Engineer: The target is a bromodomain-containing protein from Candida tenuis.

Target sequence: MSPAVGSNKRFQTIAINLINNIQSHRFSSLFLQPVSKREVPDYYEIIHEPKDLKSIMKAVKGKSDESYNSLQQLERDVMLMFANCIMFNHSDKDLVNLARTMRDDAVNTFKLFKEAEM

Starting minibinder: MSEREKLKELIKKFYKILEEFENDENEEKVREKFQELIEEISRVGDNGQALAEVLREMLEDFLDRRDEERRQ

Predicted complex (target, then binder):
Amino acid sequence: MSPAVGSNKRFQTIAINLINNIQSHRFSSLFLQPVSKREVPDYYEIIHEPKDLKSIMKAVKGKSDESYNSLQQLERDVMLMFANCIMFNHSDKDLVNLARTMRDDAVNTFKLFKEAEM
Amino acid sequence: MSEREKLKELIKKFYKILEEFENDENEEKVREKFQELIEEISRVGDNGQALAEVLREMLEDFLDRRDEERRQ
């Protein structure tokens, strides 16, 4: 087996497990799927690069036009997902604090998975 | 211009600078652009102040990620 093929499958397995961990977080419900344009019509006027865990998982599994070659690229999209939530909901301090908490937990999750990858 | 409309316009600039960060090699210039944007956001009322605080935190995360990528 070539190193490139083995690395891709290993990365994919690690990334799937990492995203599953984030999806199980107690505050994850807002992030599980794309925000509905019909229910929140202003969302896409404000948030120009939307991210959600369903779309991210599809990209991890190679089932979308987007793809990830590293945990750093995956982390960028997860952190943008939290930033979008905070930017859109900035006046709702309770929601902002929930998003910040989940973001901090996700940062720690990425650190743990990056250490295991070394 | 209302607080909401000011923040909406400033958020558009955020995505533009983020694109430059991902594609541009001049990290110092992009860092300055983020910092200037965050300061501008912070002057848009209490909501802008709160948003800027969180965006400063996120900027640190993005910079740490960039440093990790360069080590590979």

None of these binders has been made or tested, so all structures and binding effects are predictions.

What does E57F, in the binder's third helix, do?

Analyst: The predicted effect is strongly negative. Binder E57 forms salt bridges with target R100 and R103, and with phenylalanine there the binder cannot be placed reliably. Losing that charge pairing probably costs more than the ring offers in this sequence. The start remains the working design.

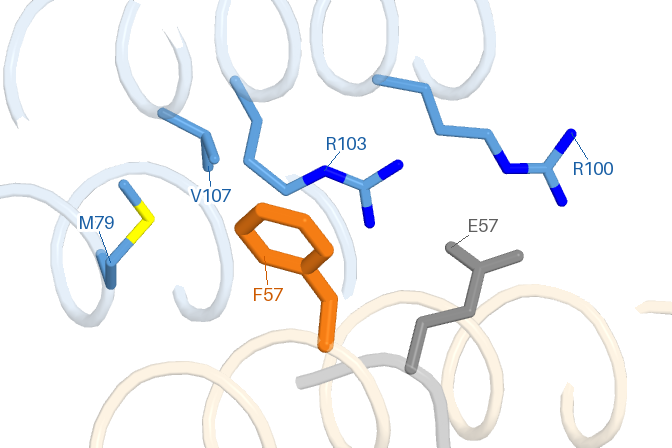
E57F near target M79, R100, R103 and V107, with the old side chain gray, the new one orange and target residues blue. Dashes in these pictures mark polar contacts in a single prediction; the text goes by what most predictions agree on, which may be fewer bonds.

Engineer: What about A50T with M58F, in the same helix?

Analyst: The modelled interaction gets stronger. Binder A50 has no lasting partner, whereas T50 hydrogen-bonds to target K93. Binder M58 rests against target A83, while F58 reaches M79 and L80, a nonpolar surface suited to a ring. Either replacement could be responsible, and both enter the working design.

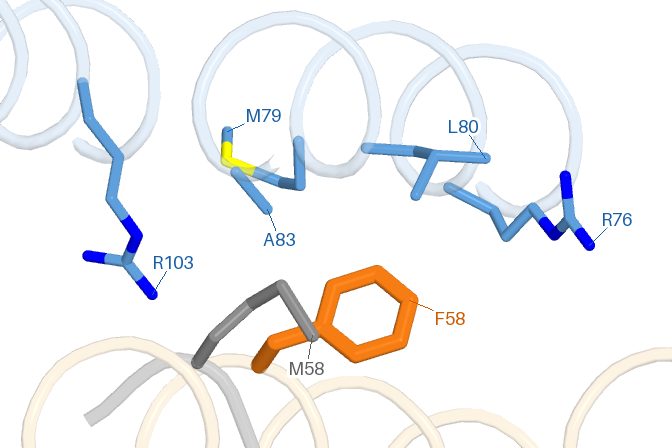
M58F with target R76, M79, L80, A83 and R103.

Engineer: And D61I, a turn further along?

Analyst: The predicted effect is neutral. Binder D61 makes no consistent contact, and isoleucine meets target M79 and V107. The added nonpolar contact looks suitable but brings no clear gain, so the working design is unchanged.

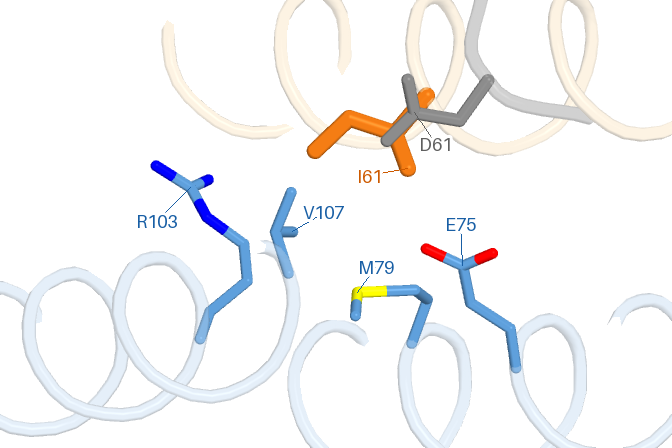
D61I with target E75, M79, R103 and V107.

Engineer: How does E22R in the first helix fare with L55I in the third?

Analyst: The modelled interaction stays about level. Binder E22 pairs with target R76 but sits near the like charge of E49. Arginine reverses this, pairing with E49 and facing R76, so the trade may cancel out. Binder position 55 touches target M87 with either side chain. Neither replacement is kept.

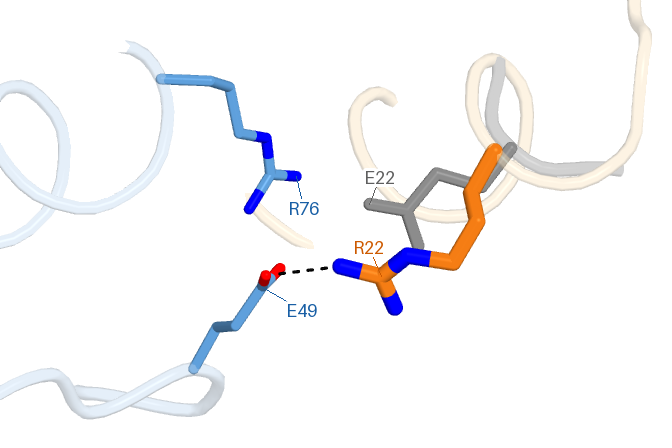
E22R with target E49 and R76.

Engineer: What happens with N47Y, early in the third helix?

Analyst: It weakens the modelled interaction. Binder N47 touches target S91 and hydrogen-bonds to K93. Tyrosine lies against target H90 and S91 but gives up that bond, which suggests the polar link is worth more here than added bulk. N47 stays.

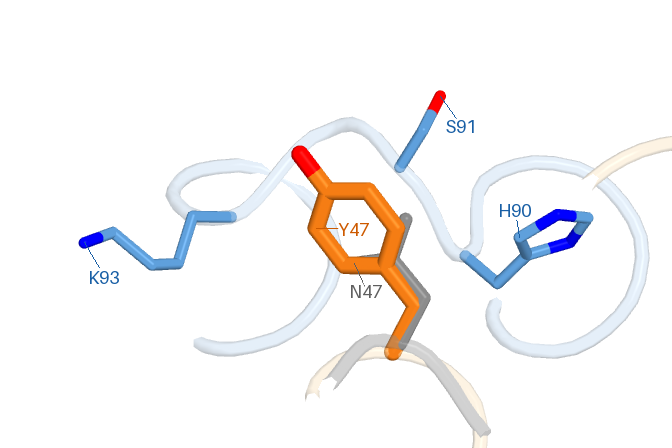
N47Y with target H90, S91 and K93.

Engineer: And L7N with E69D, near opposite ends of the binder?

Analyst: That pair has a negative predicted effect and is dropped. Binder N7 keeps leucine's contact with target H90 and adds a hydrogen bond, while the shorter D69 loses a faint contact with target S70 and Q72. These small changes do not clearly explain the decline.

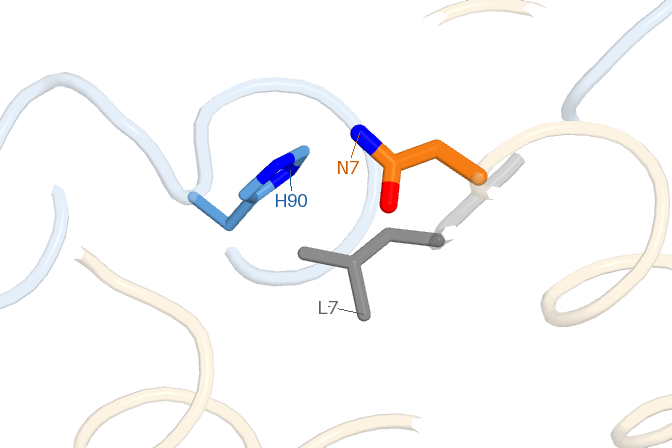
L7N beside target H90.

Engineer: Suppose L7Y comes with D46I, in the third helix?

Analyst: There is little change in the modelled interaction. Binder Y7 leans on target H90 as leucine does, and I46 loses the aspartate's glancing contact with target K93. A ring seems tolerated at position 7, but neither replacement is carried forward.

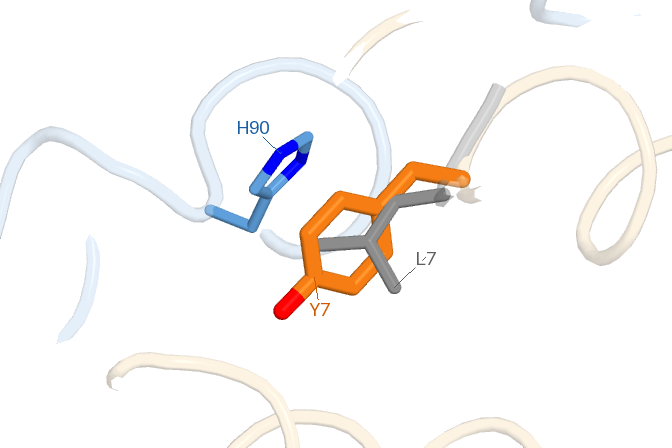
L7Y beside target H90.

Engineer: What do K8E and Y15L do in the first helix?

Analyst: The modelled interaction gets much weaker, with no dependable binding arrangement. Binder K8 lies against target I46, while Y15 spans target I47, H48, E49 and M87 and hydrogen-bonds to N84. Leucine lacks that reach and the hydroxyl, and E8 would bring negative charge near target D42 and E45. Either could do the damage, and both are discarded.

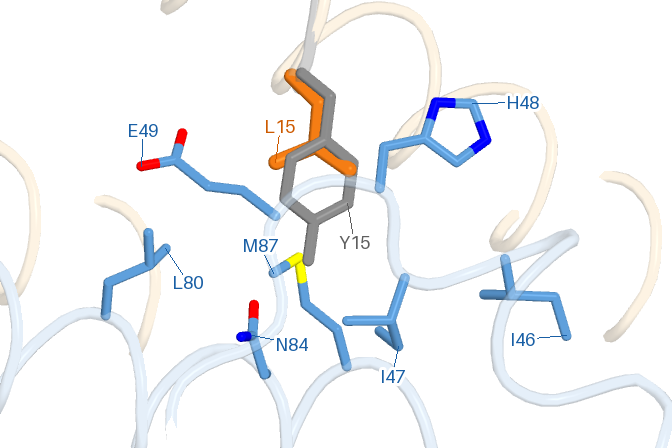
Y15L, with the variant laid onto the earlier pose, among target I46, I47, H48, E49, L80, N84 and M87.

Engineer: How about K8R together with E69D?

Analyst: The predicted effect is negligible. Binder R8 retains the contact with target I46 and adds a salt bridge to D42, while binder D69 only grazes target Q72. The extra charge pair yields no net benefit in this variant, so the working design stands.

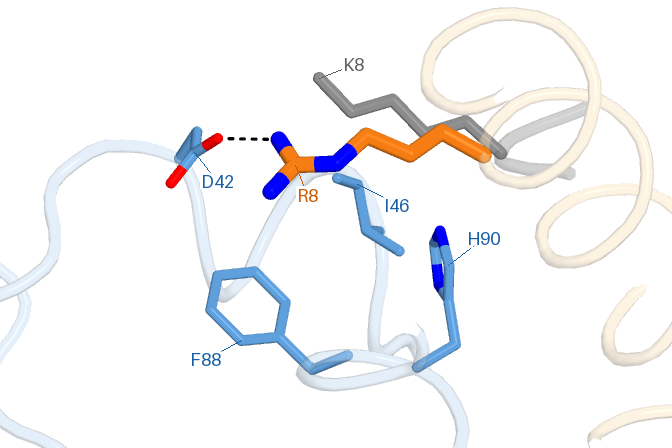
K8R with target D42, I46, F88 and H90.

Engineer: What if L7E is paired with N47D?

Analyst: The modelled interaction holds roughly steady, and neither is adopted. Binder E7 swaps leucine's packing against target H90 for a hydrogen bond. Binder D47 touches target H90 and S91 and turns the hydrogen bond with K93 into a salt bridge. Unlike tyrosine, it preserves that polar link, which may be why it is tolerated.

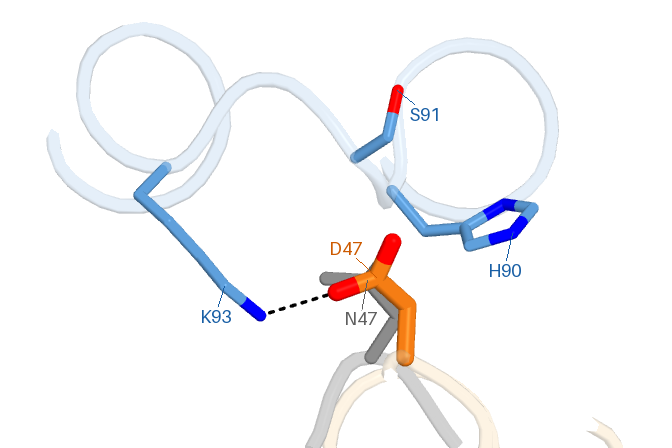
N47D with target H90, S91 and K93.

Engineer: And L51I alone, in the third helix?

Analyst: The predicted effect is positive. Binder L51 contacts target M87, and isoleucine covers both M87 and H90. Branching closer to the backbone probably fits this surface better. Elsewhere, binder K8 gains a salt bridge to target E45, while binder L7 eases away from H90. I51 joins the working design.

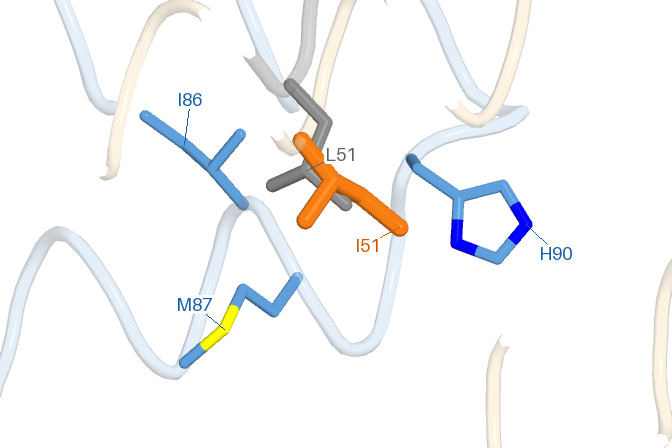
L51I with target I86, M87 and H90.

Engineer: What comes of E53Q with E57F, a helical turn apart?

Analyst: A large negative effect is predicted. Binder E53 and E57 both form salt bridges with target R100, and the variant has no trustworthy placement. Removing both acids plausibly leaves that arginine without a countercharge. The variant is set aside.

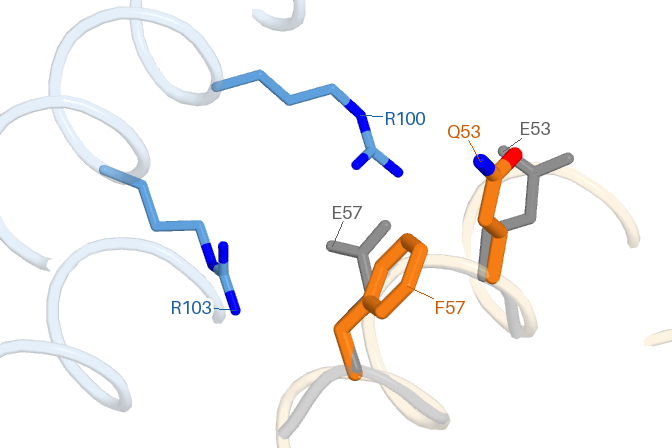
E57F and E53Q, with the variant laid onto the earlier pose, near target R100 and R103.

Engineer: And E57F with E22D instead?

Analyst: The modelled interaction gets weaker. The shorter binder D22 loses the salt bridge to target R76, and F57 trades glutamate's pairing with target R100 for contact with M79, L80 and A83. The whole binder shifts, pulling its F14 off target L80 and M87. The ring's new contacts may come at the expense of the wider fit, and neither replacement is kept.

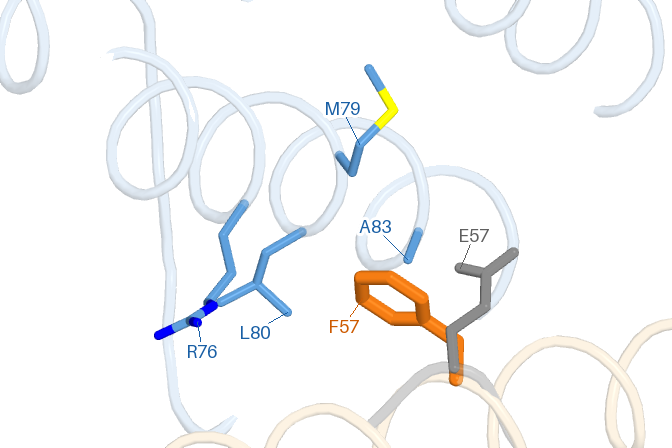
E57F, with the old binder laid onto the new pose, near target R76, M79, L80 and A83.

Engineer: What about L18H in the first helix with F58Q in the third?

Analyst: The predicted effect is sharply negative, leaving the binder's position uncertain. Binder L18 sits against target R76, and F58 covers target M79 and L80. Both replacements put polar groups where nonpolar packing was, a likely cause, though their shares cannot be separated. L18 and F58 remain.

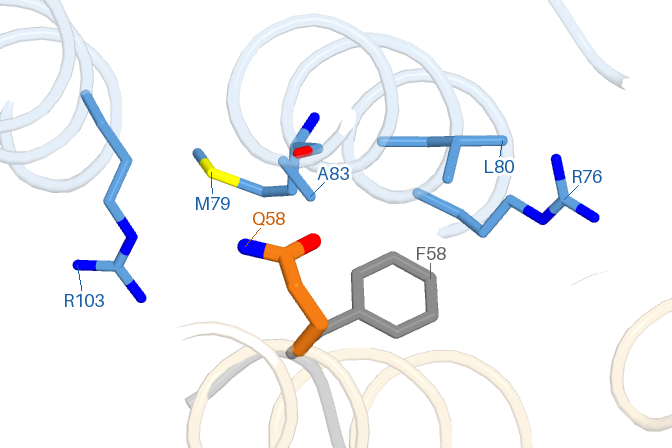
F58Q, with the variant laid onto the earlier pose, near target R76, M79, L80, A83 and R103.

Engineer: How do L55W and R65E, both in the third helix, turn out?

Analyst: They greatly weaken the modelled interaction, and no convincing complex emerges. Binder L55 meets target M87, where tryptophan may be too bulky. Binder R65 lies along target Q72, E75 and R76, where glutamate could be repelled by E75. Neither explanation is isolated, and the pair is dropped.

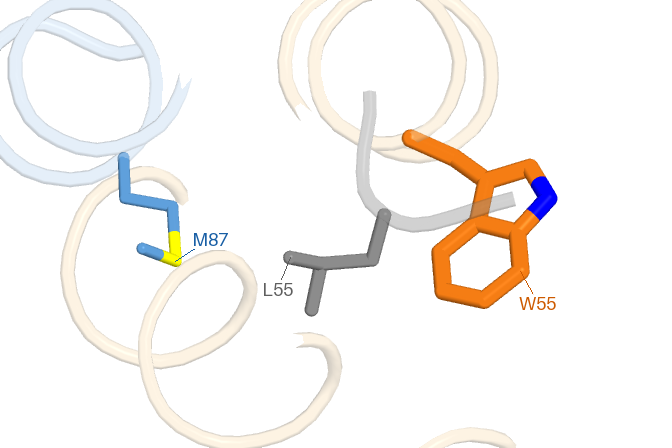
L55W, with the variant laid onto the earlier pose, beside target M87.

Engineer: What about K12A, E27I, E57F and R65D, spread over all three helices?

Analyst: Together they have a positive predicted effect, and all enter the working design. Binder F57 gives up the salt bridge to target R100 and settles against R103 and V107. Binder A12 retains only a trace of lysine's contact with target H48, D65 loses the arginine's contacts, and position 27 stays off the interface. The contacts do not show why E57F is accommodated in this company, or which replacement drives the gain.

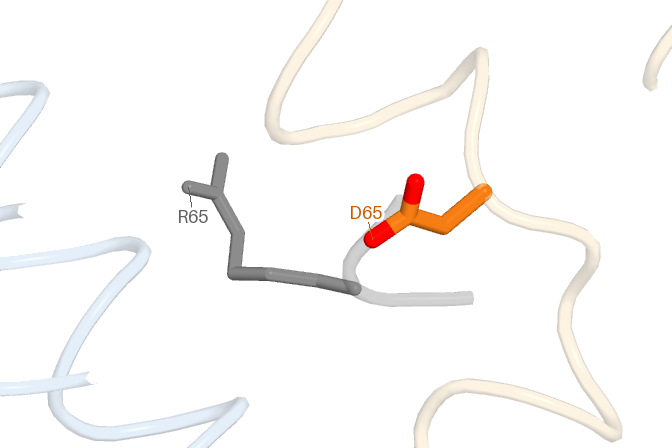
R65D, with the old binder laid onto the new pose and no target residue close enough to draw.

Engineer: What does L7F with F57A do?

Analyst: The modelled interaction weakens. Binder F7 makes fuller contact with target H90 than leucine does, but A57 loses target V107 and only skims R103. Losing the ring's coverage is a plausible cause, although L7F may contribute. The working design keeps L7 and F57.

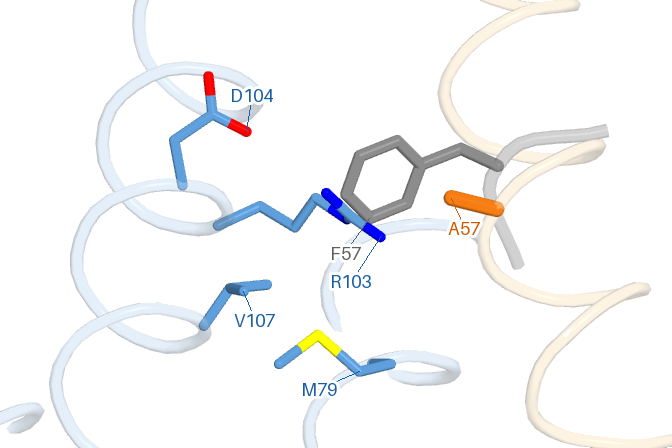
F57A with target M79, R103, D104 and V107.

Engineer: And V54A with D61I, along the third helix?

Analyst: The modelled interaction gets stronger, and both are kept. Binder A54 holds valine's contact with target I86 but releases A83. Binder D61 sits near the like charge of target E75, whereas I61 lies against E75 and M79. That repulsion was not evident when D61I alone was neutral, so relieving it may matter now, though V54A could also be responsible.

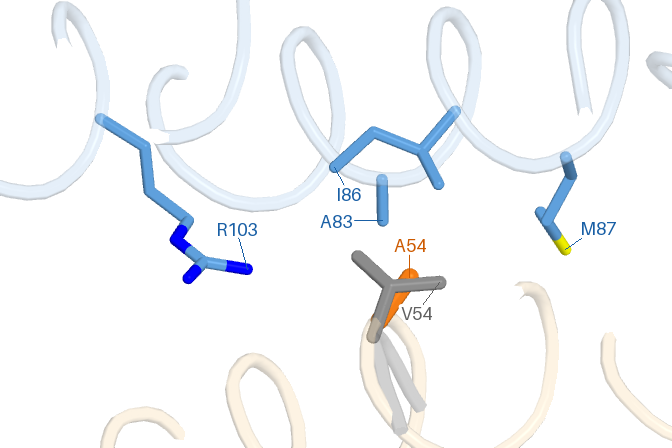
V54A with target A83, I86, M87 and R103.

Engineer: Which design comes out best overall?

Analyst: The current working design, whose modelled interaction is far stronger than the start's and whose interface is confidently predicted. It carries K12A, E27I, A50T, L51I, V54A, E57F, M58F, D61I and R65D.

Its sequence: MSEREKLKELIAKFYKILEEFENDENIEKVREKFQELIEEISRVGDNGQTIAEALRFFLEIFLDDRDEERRQ

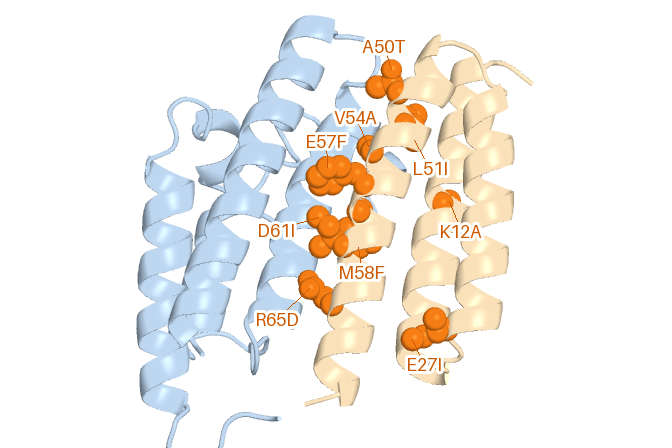
The final complex, with the target pale blue, the binder pale orange and side chains that differ from the start as orange spheres.

Engineer: What does this target want from a binder?

Analyst: The predictions favor a nonpolar face over target M79, L80, I86 and M87. The binder supplies it with rings at F14 and F58, aliphatic side chains at I11, I51, L55 and I61, and a small A54. Of the gains, only isoleucine at 51 is established by a single replacement. Beside this core, binder Y15 combines broad packing with a hydrogen bond to target N84.

Around the edge, they favor complementary charges: binder R4 and K8 opposite target D42 and E45, binder E22 reaching target R76, binder E53 facing target R100 and R103, and binder D65 and E68 pairing with target K114 in the final complex. A small polar residue suits binder position 47 better than tyrosine. Phenylalanine at 57 depends on context, appearing in a favorable variant only alongside K12A, E27I and R65D.

The predictions argue against removing both acids at binder positions 53 and 57. They also caution against polar residues at 18 and 58, leucine at 15 with an acid at 8, and tryptophan at 55 with glutamate at 65, though each of those warnings rests on replacements made together.